Researcher: How does a small helical binder cover a surface where leucines and aromatic rings lie among arginines, when the greasy groups need burying and the charges need water or a partner? The target is an Rpn family recombination-promoting nuclease/putative transposase from uncultured Thiodictyon sp.

Target sequence: MHTDPLFYRLFQERPALAFDLAGLTVPEAADYRMRAVEVKQTAFRLDGVLVPPPGRMDAPLIFTEAQFQRRKTFYARWLASIFLYLYRHRVTRPWQAVVVFPHRQADAGILTPYEGLLQCGLLRRVYLEDLLDAPELSFDARLARLVILETERAPLEARALVAAPDPTADPLEVLDLVETILVYKFPQLSREEIRAMLQLPEANLKKTRFYQEVFGEGRQEGR

Starting minibinder: RSEEDDRELDELAKRLEEVLEKLEAFYDNPGGSEDDDEEYKKLIKEMIESFKKFWEFVERNFR

Modeller: This binder lays two helices across the site. Every structure and binding outcome here is computed, and none comes from measurement.

Researcher: What happens with Phe54 to Leu, in the binder's second helix?

Modeller: It is computed to be unfavorable. The ring lies against the target's Ala80, Phe83 and Leu84, whereas leucine keeps only Ala80. The smaller side chain probably leaves this hydrophobic patch underfilled.

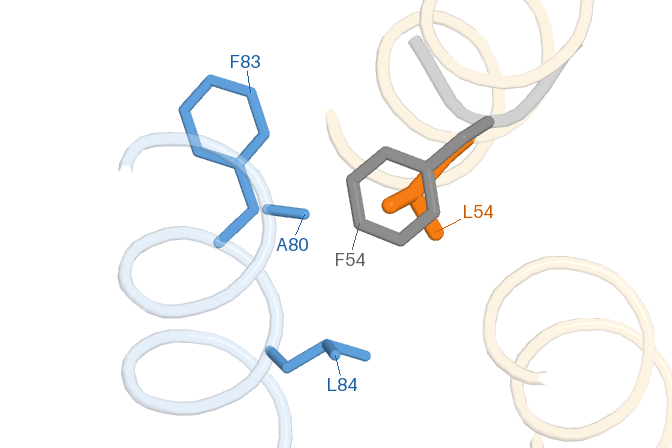
Phe54 to Leu near target Ala80, Phe83 and Leu84, with the old side chain gray, the new one orange and target residues blue. Throughout, dashed lines are the polar contacts of just the one model drawn; the text goes by what most predictions agree on, which may be fewer bonds.

Researcher: And Asp10 to Asn, Phe57 to Tyr and Phe62 to Tyr together?

Modeller: That design is computed to be strongly unfavorable, with no reliable placement on the target. Asparagine lacks the charge that pairs Asp10 with target Arg88, and the tyrosines add hydroxyls where the phenylalanines touch target Tyr87 and, for Phe62, also Phe83 and Leu86. Any of these could be responsible.

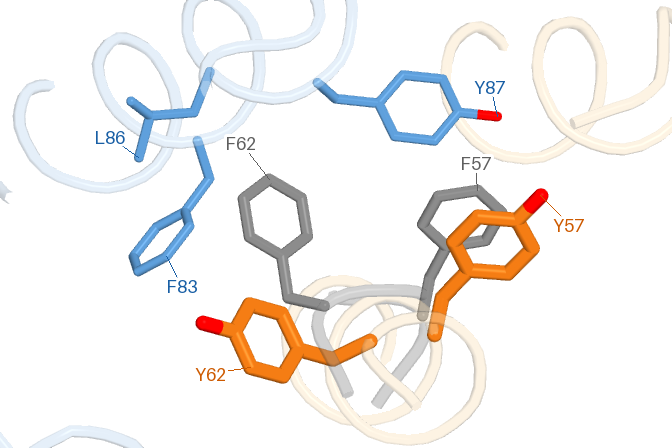
Phe62 to Tyr and Phe57 to Tyr, overlaid on the earlier pose beside target Phe83, Leu86 and Tyr87.

Researcher: What about Ala13 to Ile, Leu20 to Asp and Met47 to Phe?

Modeller: The combination is computed to be unfavorable. Ile13 still meets target Leu84, Phe47 additionally reaches target Arg77, and Asp20 forms a salt bridge with that arginine. But binder positions 20 and 23 stop packing against target Thr73, and Glu24 loses its hydrogen bond there. The new ion pair may not repay those losses, though no mutation is isolated.

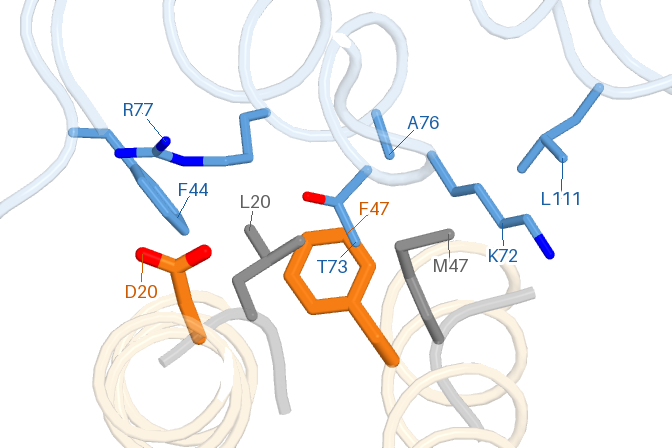
Leu20 to Asp and Met47 to Phe among target Phe44, Thr73, Ala76 and Arg77.

Researcher: How does a design with Leu9 to Met, Tyr27 to Ile and Phe57 to Ala fare?

Modeller: It is computed to be very unfavorable, and its binding mode is uncertain. In the running best, Leu9 and Phe57 both touch target Tyr87, while Tyr27 rests on target Arg71. Removing aromatic rings at both ends of the interface may cost too much, but the effects cannot be separated.

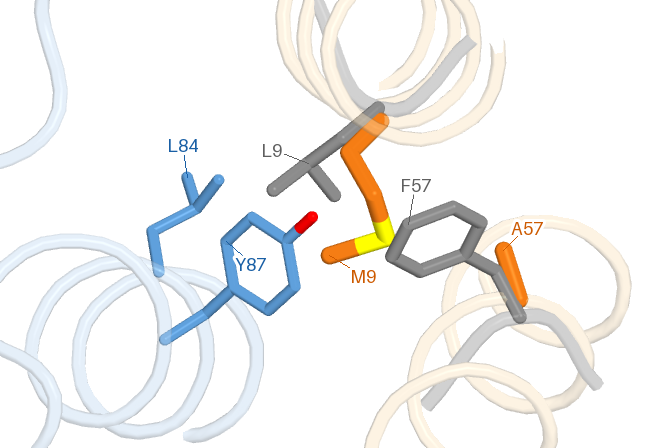
Leu9 to Met and Phe57 to Ala, superposed on the earlier pose with target Leu84 and Tyr87.

Researcher: What does Phe51 to Val do, in the second helix?

Modeller: This mutation is computed to be favorable, and the design becomes the running best. Valine keeps the ring's contacts with target Ala76, Pro113 and Tyr114, and exchanges Leu79 for Leu111. A compact side chain may fit more comfortably here while still providing a nonpolar surface.

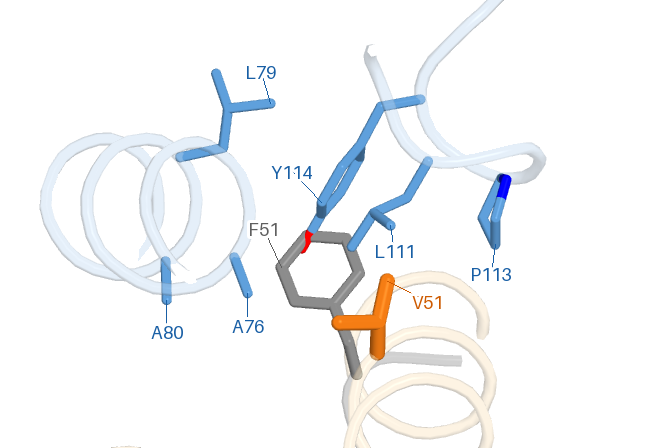
Phe51 to Val with target Ala76, Leu79, Leu111, Pro113 and Tyr114.

Researcher: With Val51 in place, what about Val58 to Glu?

Modeller: The result is computed to be strongly unfavorable. Either side chain touches target Phe83, but a carboxylate is a poor partner for that ring and is costly to remove from water. Perhaps for that reason the binder shifts, gaining some first-helix contacts while Leu9 leaves target Leu84 and Asp6 loses its hydrogen bond to target Tyr87.

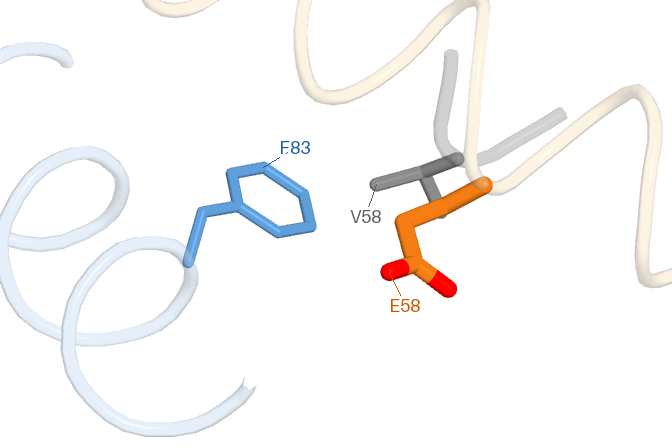
Val58 to Glu beside target Phe83, with the old binder laid onto the new pose.

Researcher: And Arg1 to Glu, at the binder's N-terminus?

Modeller: Reversing that charge is computed to be highly unfavorable. Arg1 sits near the like-charged target Arg90, yet it packs against that residue and Tyr87. Glutamate finds no lasting partner, and farther away binder Glu17 loses contact with target Phe44. Arginine's long side chain may be worth more than the repulsion costs.

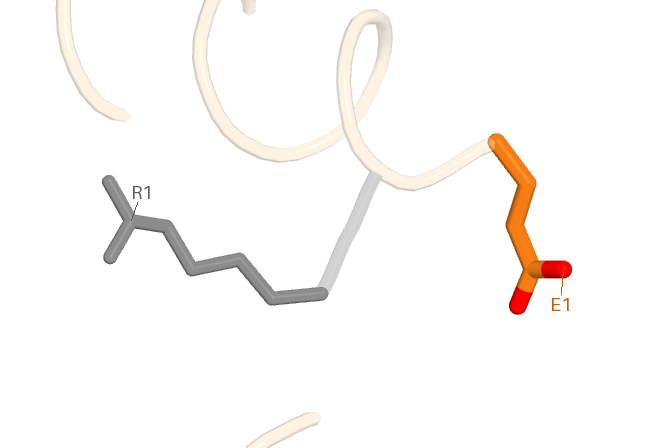
Arg1 to Glu, with the old binder laid onto the new pose and no target residue near enough to draw.

Researcher: What about Phe62 to Leu, near the other terminus?

Modeller: It is computed to be neutral, so the running best stays. Leucine retains target Phe83 and gives up Leu86 and Tyr87. The ring's extra reach appears dispensable at this edge.

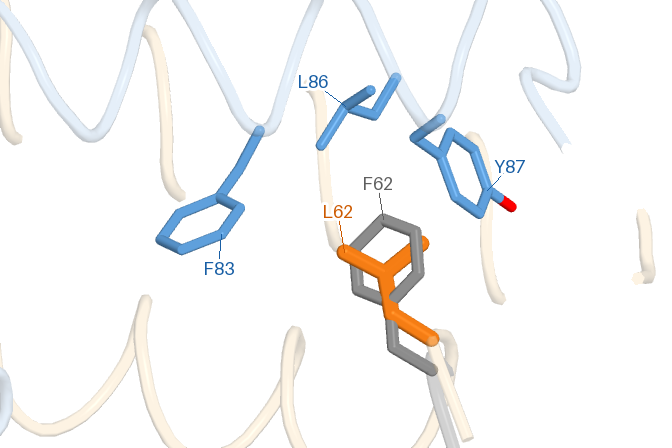
Phe62 to Leu next to target Phe83, Leu86 and Tyr87.

Researcher: Suppose Asp5 to Ala and Glu17 to Leu accompany Phe62 to Leu?

Modeller: Together they are computed to be very unfavorable. Binder position 5 still only grazes target Tyr87, Leu17 keeps target Ala43 and Phe44, and Leu62 touches Leu86 and Tyr87 but not Phe83. Binder Val51 loses target Leu111, and Trp55 its hydrogen bond to the target's Pro113 backbone. These modest changes do not readily explain so large a drop.

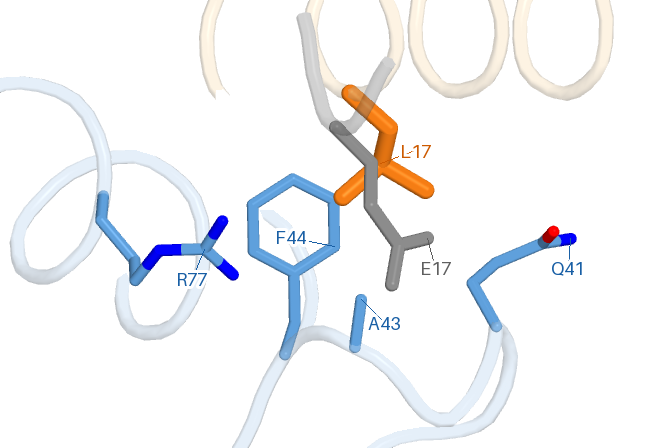
Glu17 to Leu with target Gln41, Ala43, Phe44 and Arg77.

Researcher: How about Tyr27 to Asp, late in the first helix?

Modeller: That mutation is computed to be strongly unfavorable. Aspartate keeps the hydrogen bond to the target's Lys72 backbone and packs against that lysine, but the ring's contact with Arg71 disappears. Second-helix contacts with target Ala76, Phe83 and Tyr87 also go. A negative charge apparently cannot replace a broad ring, even beside basic residues.

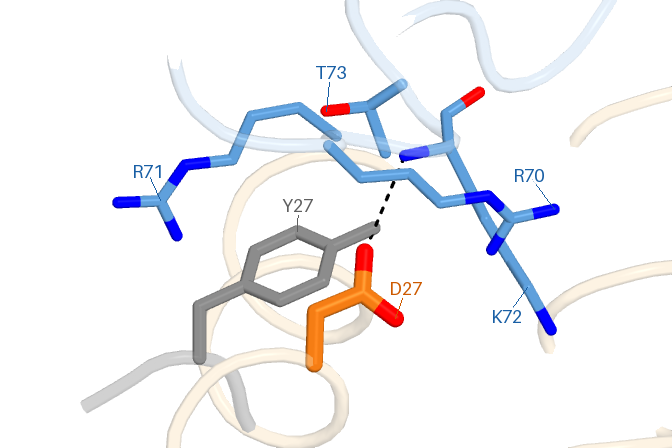
Tyr27 to Asp near target Arg70, Arg71, Lys72 and Thr73.

Researcher: And Asp6 to Arg, early in that helix?

Modeller: This one is computed to be neutral and is not carried forward. Aspartate hydrogen-bonds to target Tyr87, while arginine merely brushes it, suggesting that this bond contributes little.

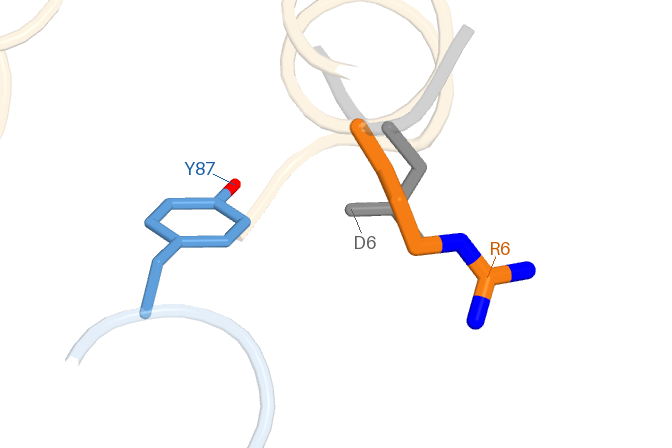
Asp6 to Arg beside target Tyr87.

Researcher: What comes of Leu20 to Ala, Glu24 to Asp and Trp55 to Ile?

Modeller: The design is computed to be highly unfavorable and has no dependable bound structure. In the running best, Leu20 covers target Phe44, Thr73, Ala76 and Arg77, and Glu24 bonds to Thr73 and Arg77. Trp55 spans target Phe83, Pro113, Tyr114 and Leu117. All three side chains shrink, so lost packing is plausible, without a single culprit.

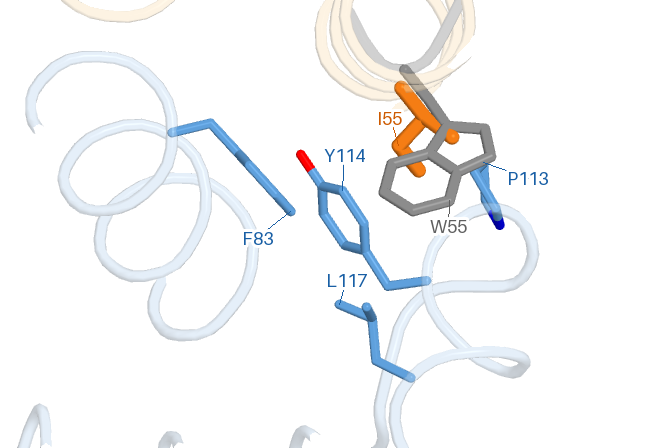
Trp55 to Ile, overlaid on the earlier pose with target Phe83, Pro113, Tyr114 and Leu117.

Researcher: And Leu9 to Asp, Leu16 to Met and Lys52 to Ser?

Modeller: These too are computed to be strongly unfavorable, with no convincing placement. Leu16 and Lys52 only skim the target in the running best, whereas Leu9 nestles against its Leu84 and Tyr87. A charge there is the natural suspect, but the other mutations may contribute.

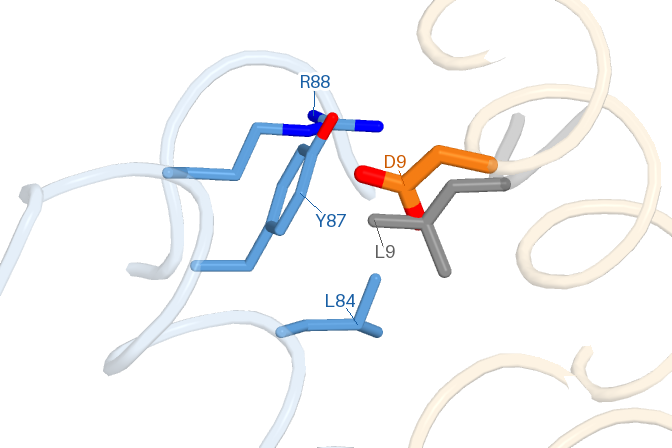
Leu9 to Asp, superposed on the earlier pose near target Leu84, Tyr87 and Arg88.

Researcher: What about Leu20 to Ile, Val58 to Ile and Arg63 to Gln?

Modeller: This set is computed to be favorable, and all three join Val51 in the running best. Ile20 keeps leucine's partners, Ile58 stays on target Phe83, and position 63 remains without a steady contact. Binder Tyr27 gains target Thr73, while Trp55 loses Leu117. A subtly better hydrophobic fit is possible, but the contacts single out no cause.

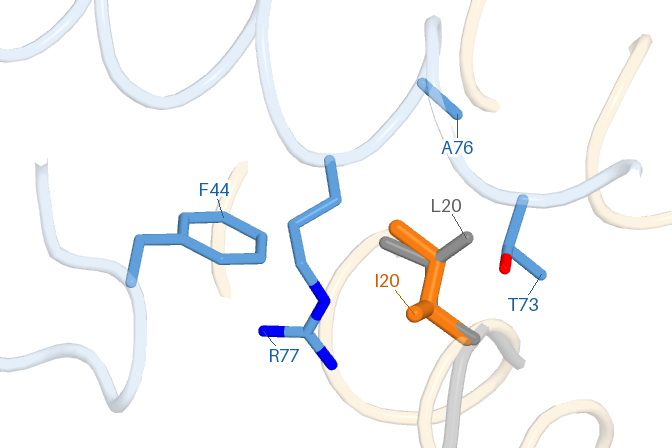
Leu20 to Ile with target Phe44, Thr73, Ala76 and Arg77.

Researcher: From there, how do Leu16 to Phe, Ile20 to Ala and Val51 to Leu fare?

Modeller: They are computed to be very unfavorable, leaving the binder's position unresolved. Alanine removes much of the side chain covering target Phe44 and Arg77. The other mutations add bulk, at position 16 near target Ala80 and at 51 near Pro113. A gap, crowding or both could be involved.

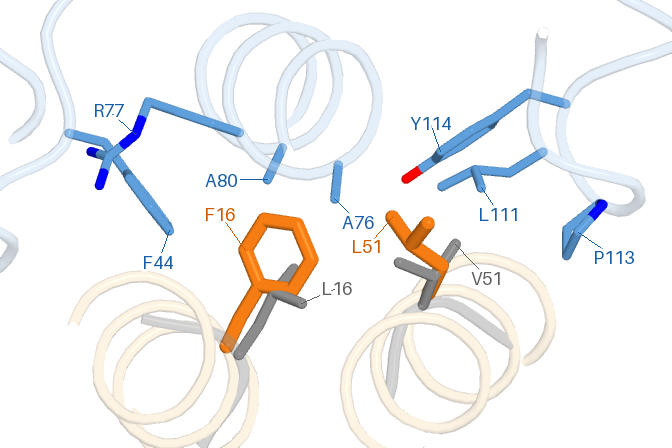
Val51 to Leu and Leu16 to Phe, overlaid on the earlier pose near target Phe44, Ala76, Ala80 and Pro113.

Researcher: And Leu16 to Phe alone?

Modeller: By itself it is computed to be strongly unfavorable, again with no trustworthy placement. Leucine only lightly touches target Phe44, Ala76 and Ala80, but that need not mean a ring has room, either against the target or between the binder's helices. This mutation could account for the previous result, which therefore says little about Ala20 or Leu51.

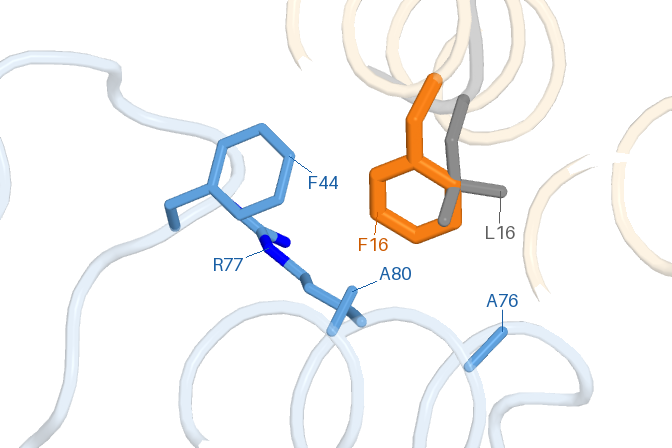
Leu16 to Phe among target Phe44, Ala76, Arg77 and Ala80.

Researcher: What happens with Glu17 to Leu, Glu21 to Asp and Glu24 to Asp?

Modeller: Overall they are computed to be neutral, and the running best is unchanged. Asp21 gains a salt bridge to target Arg77, and Asp24 keeps its partners while adding target Arg71, as does binder Asp28. Meanwhile Leu17 loses target Thr42 and the hydrogen bond to the Ala43 backbone, and binder Ile20 leaves Phe44. Gains and losses may cancel. Leu17 and Asp24, both seen in unfavorable designs earlier, appear tolerable in this setting.

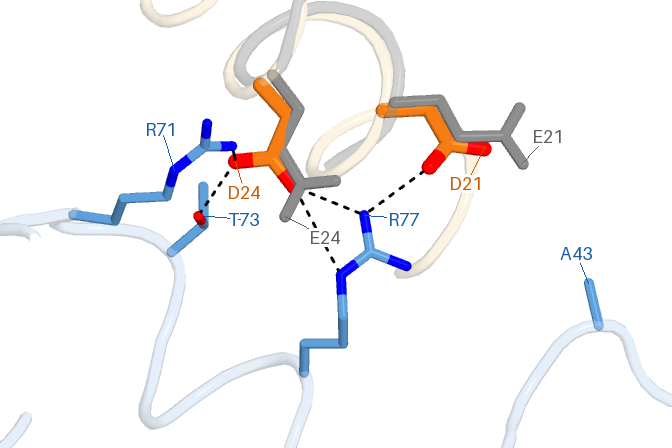
Glu24 to Asp and Glu21 to Asp with target Ala43, Arg71, Thr73 and Arg77.

Researcher: Which design is best overall?

Modeller: The one carrying Phe51 to Val, Leu20 to Ile, Val58 to Ile and Arg63 to Gln. It is computed to be favorable relative to the start, with a confidently predicted interface.

Final sequence: RSEEDDRELDELAKRLEEVIEKLEAFYDNPGGSEDDDEEYKKLIKEMIESVKKFWEFIERNFQ

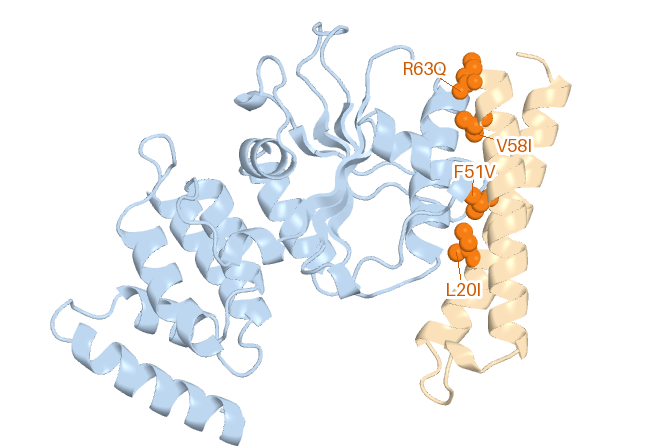
The final complex, with the target pale blue, the binder pale orange and side chains differing from the start as orange spheres.

Researcher: So what does this target want from a binder?

Modeller: The predictions favor well-fitted nonpolar side chains: Phe54 over target Ala80, Phe83 and Leu84, a compact Val51 beside Pro113 and Tyr114, and an aliphatic residue at 58 against Phe83. At the ends they favor Tyr27 on target Arg71 and Arg1 beside target Tyr87. Binder Leu9, Ile20, Trp55 and Phe57 also carry the modelled interface, as do salt bridges from Asp10 and Glu24 to target Arg88 and Arg77, though the evidence for these comes from combined mutations. Positions 6 and 62 allow some latitude. The predictions argue against acidic residues at 1, 27 or 58, phenylalanine at 16, and shrinking 54 to leucine. Extra salt bridges bring no predicted gain in the designs that also give up packing.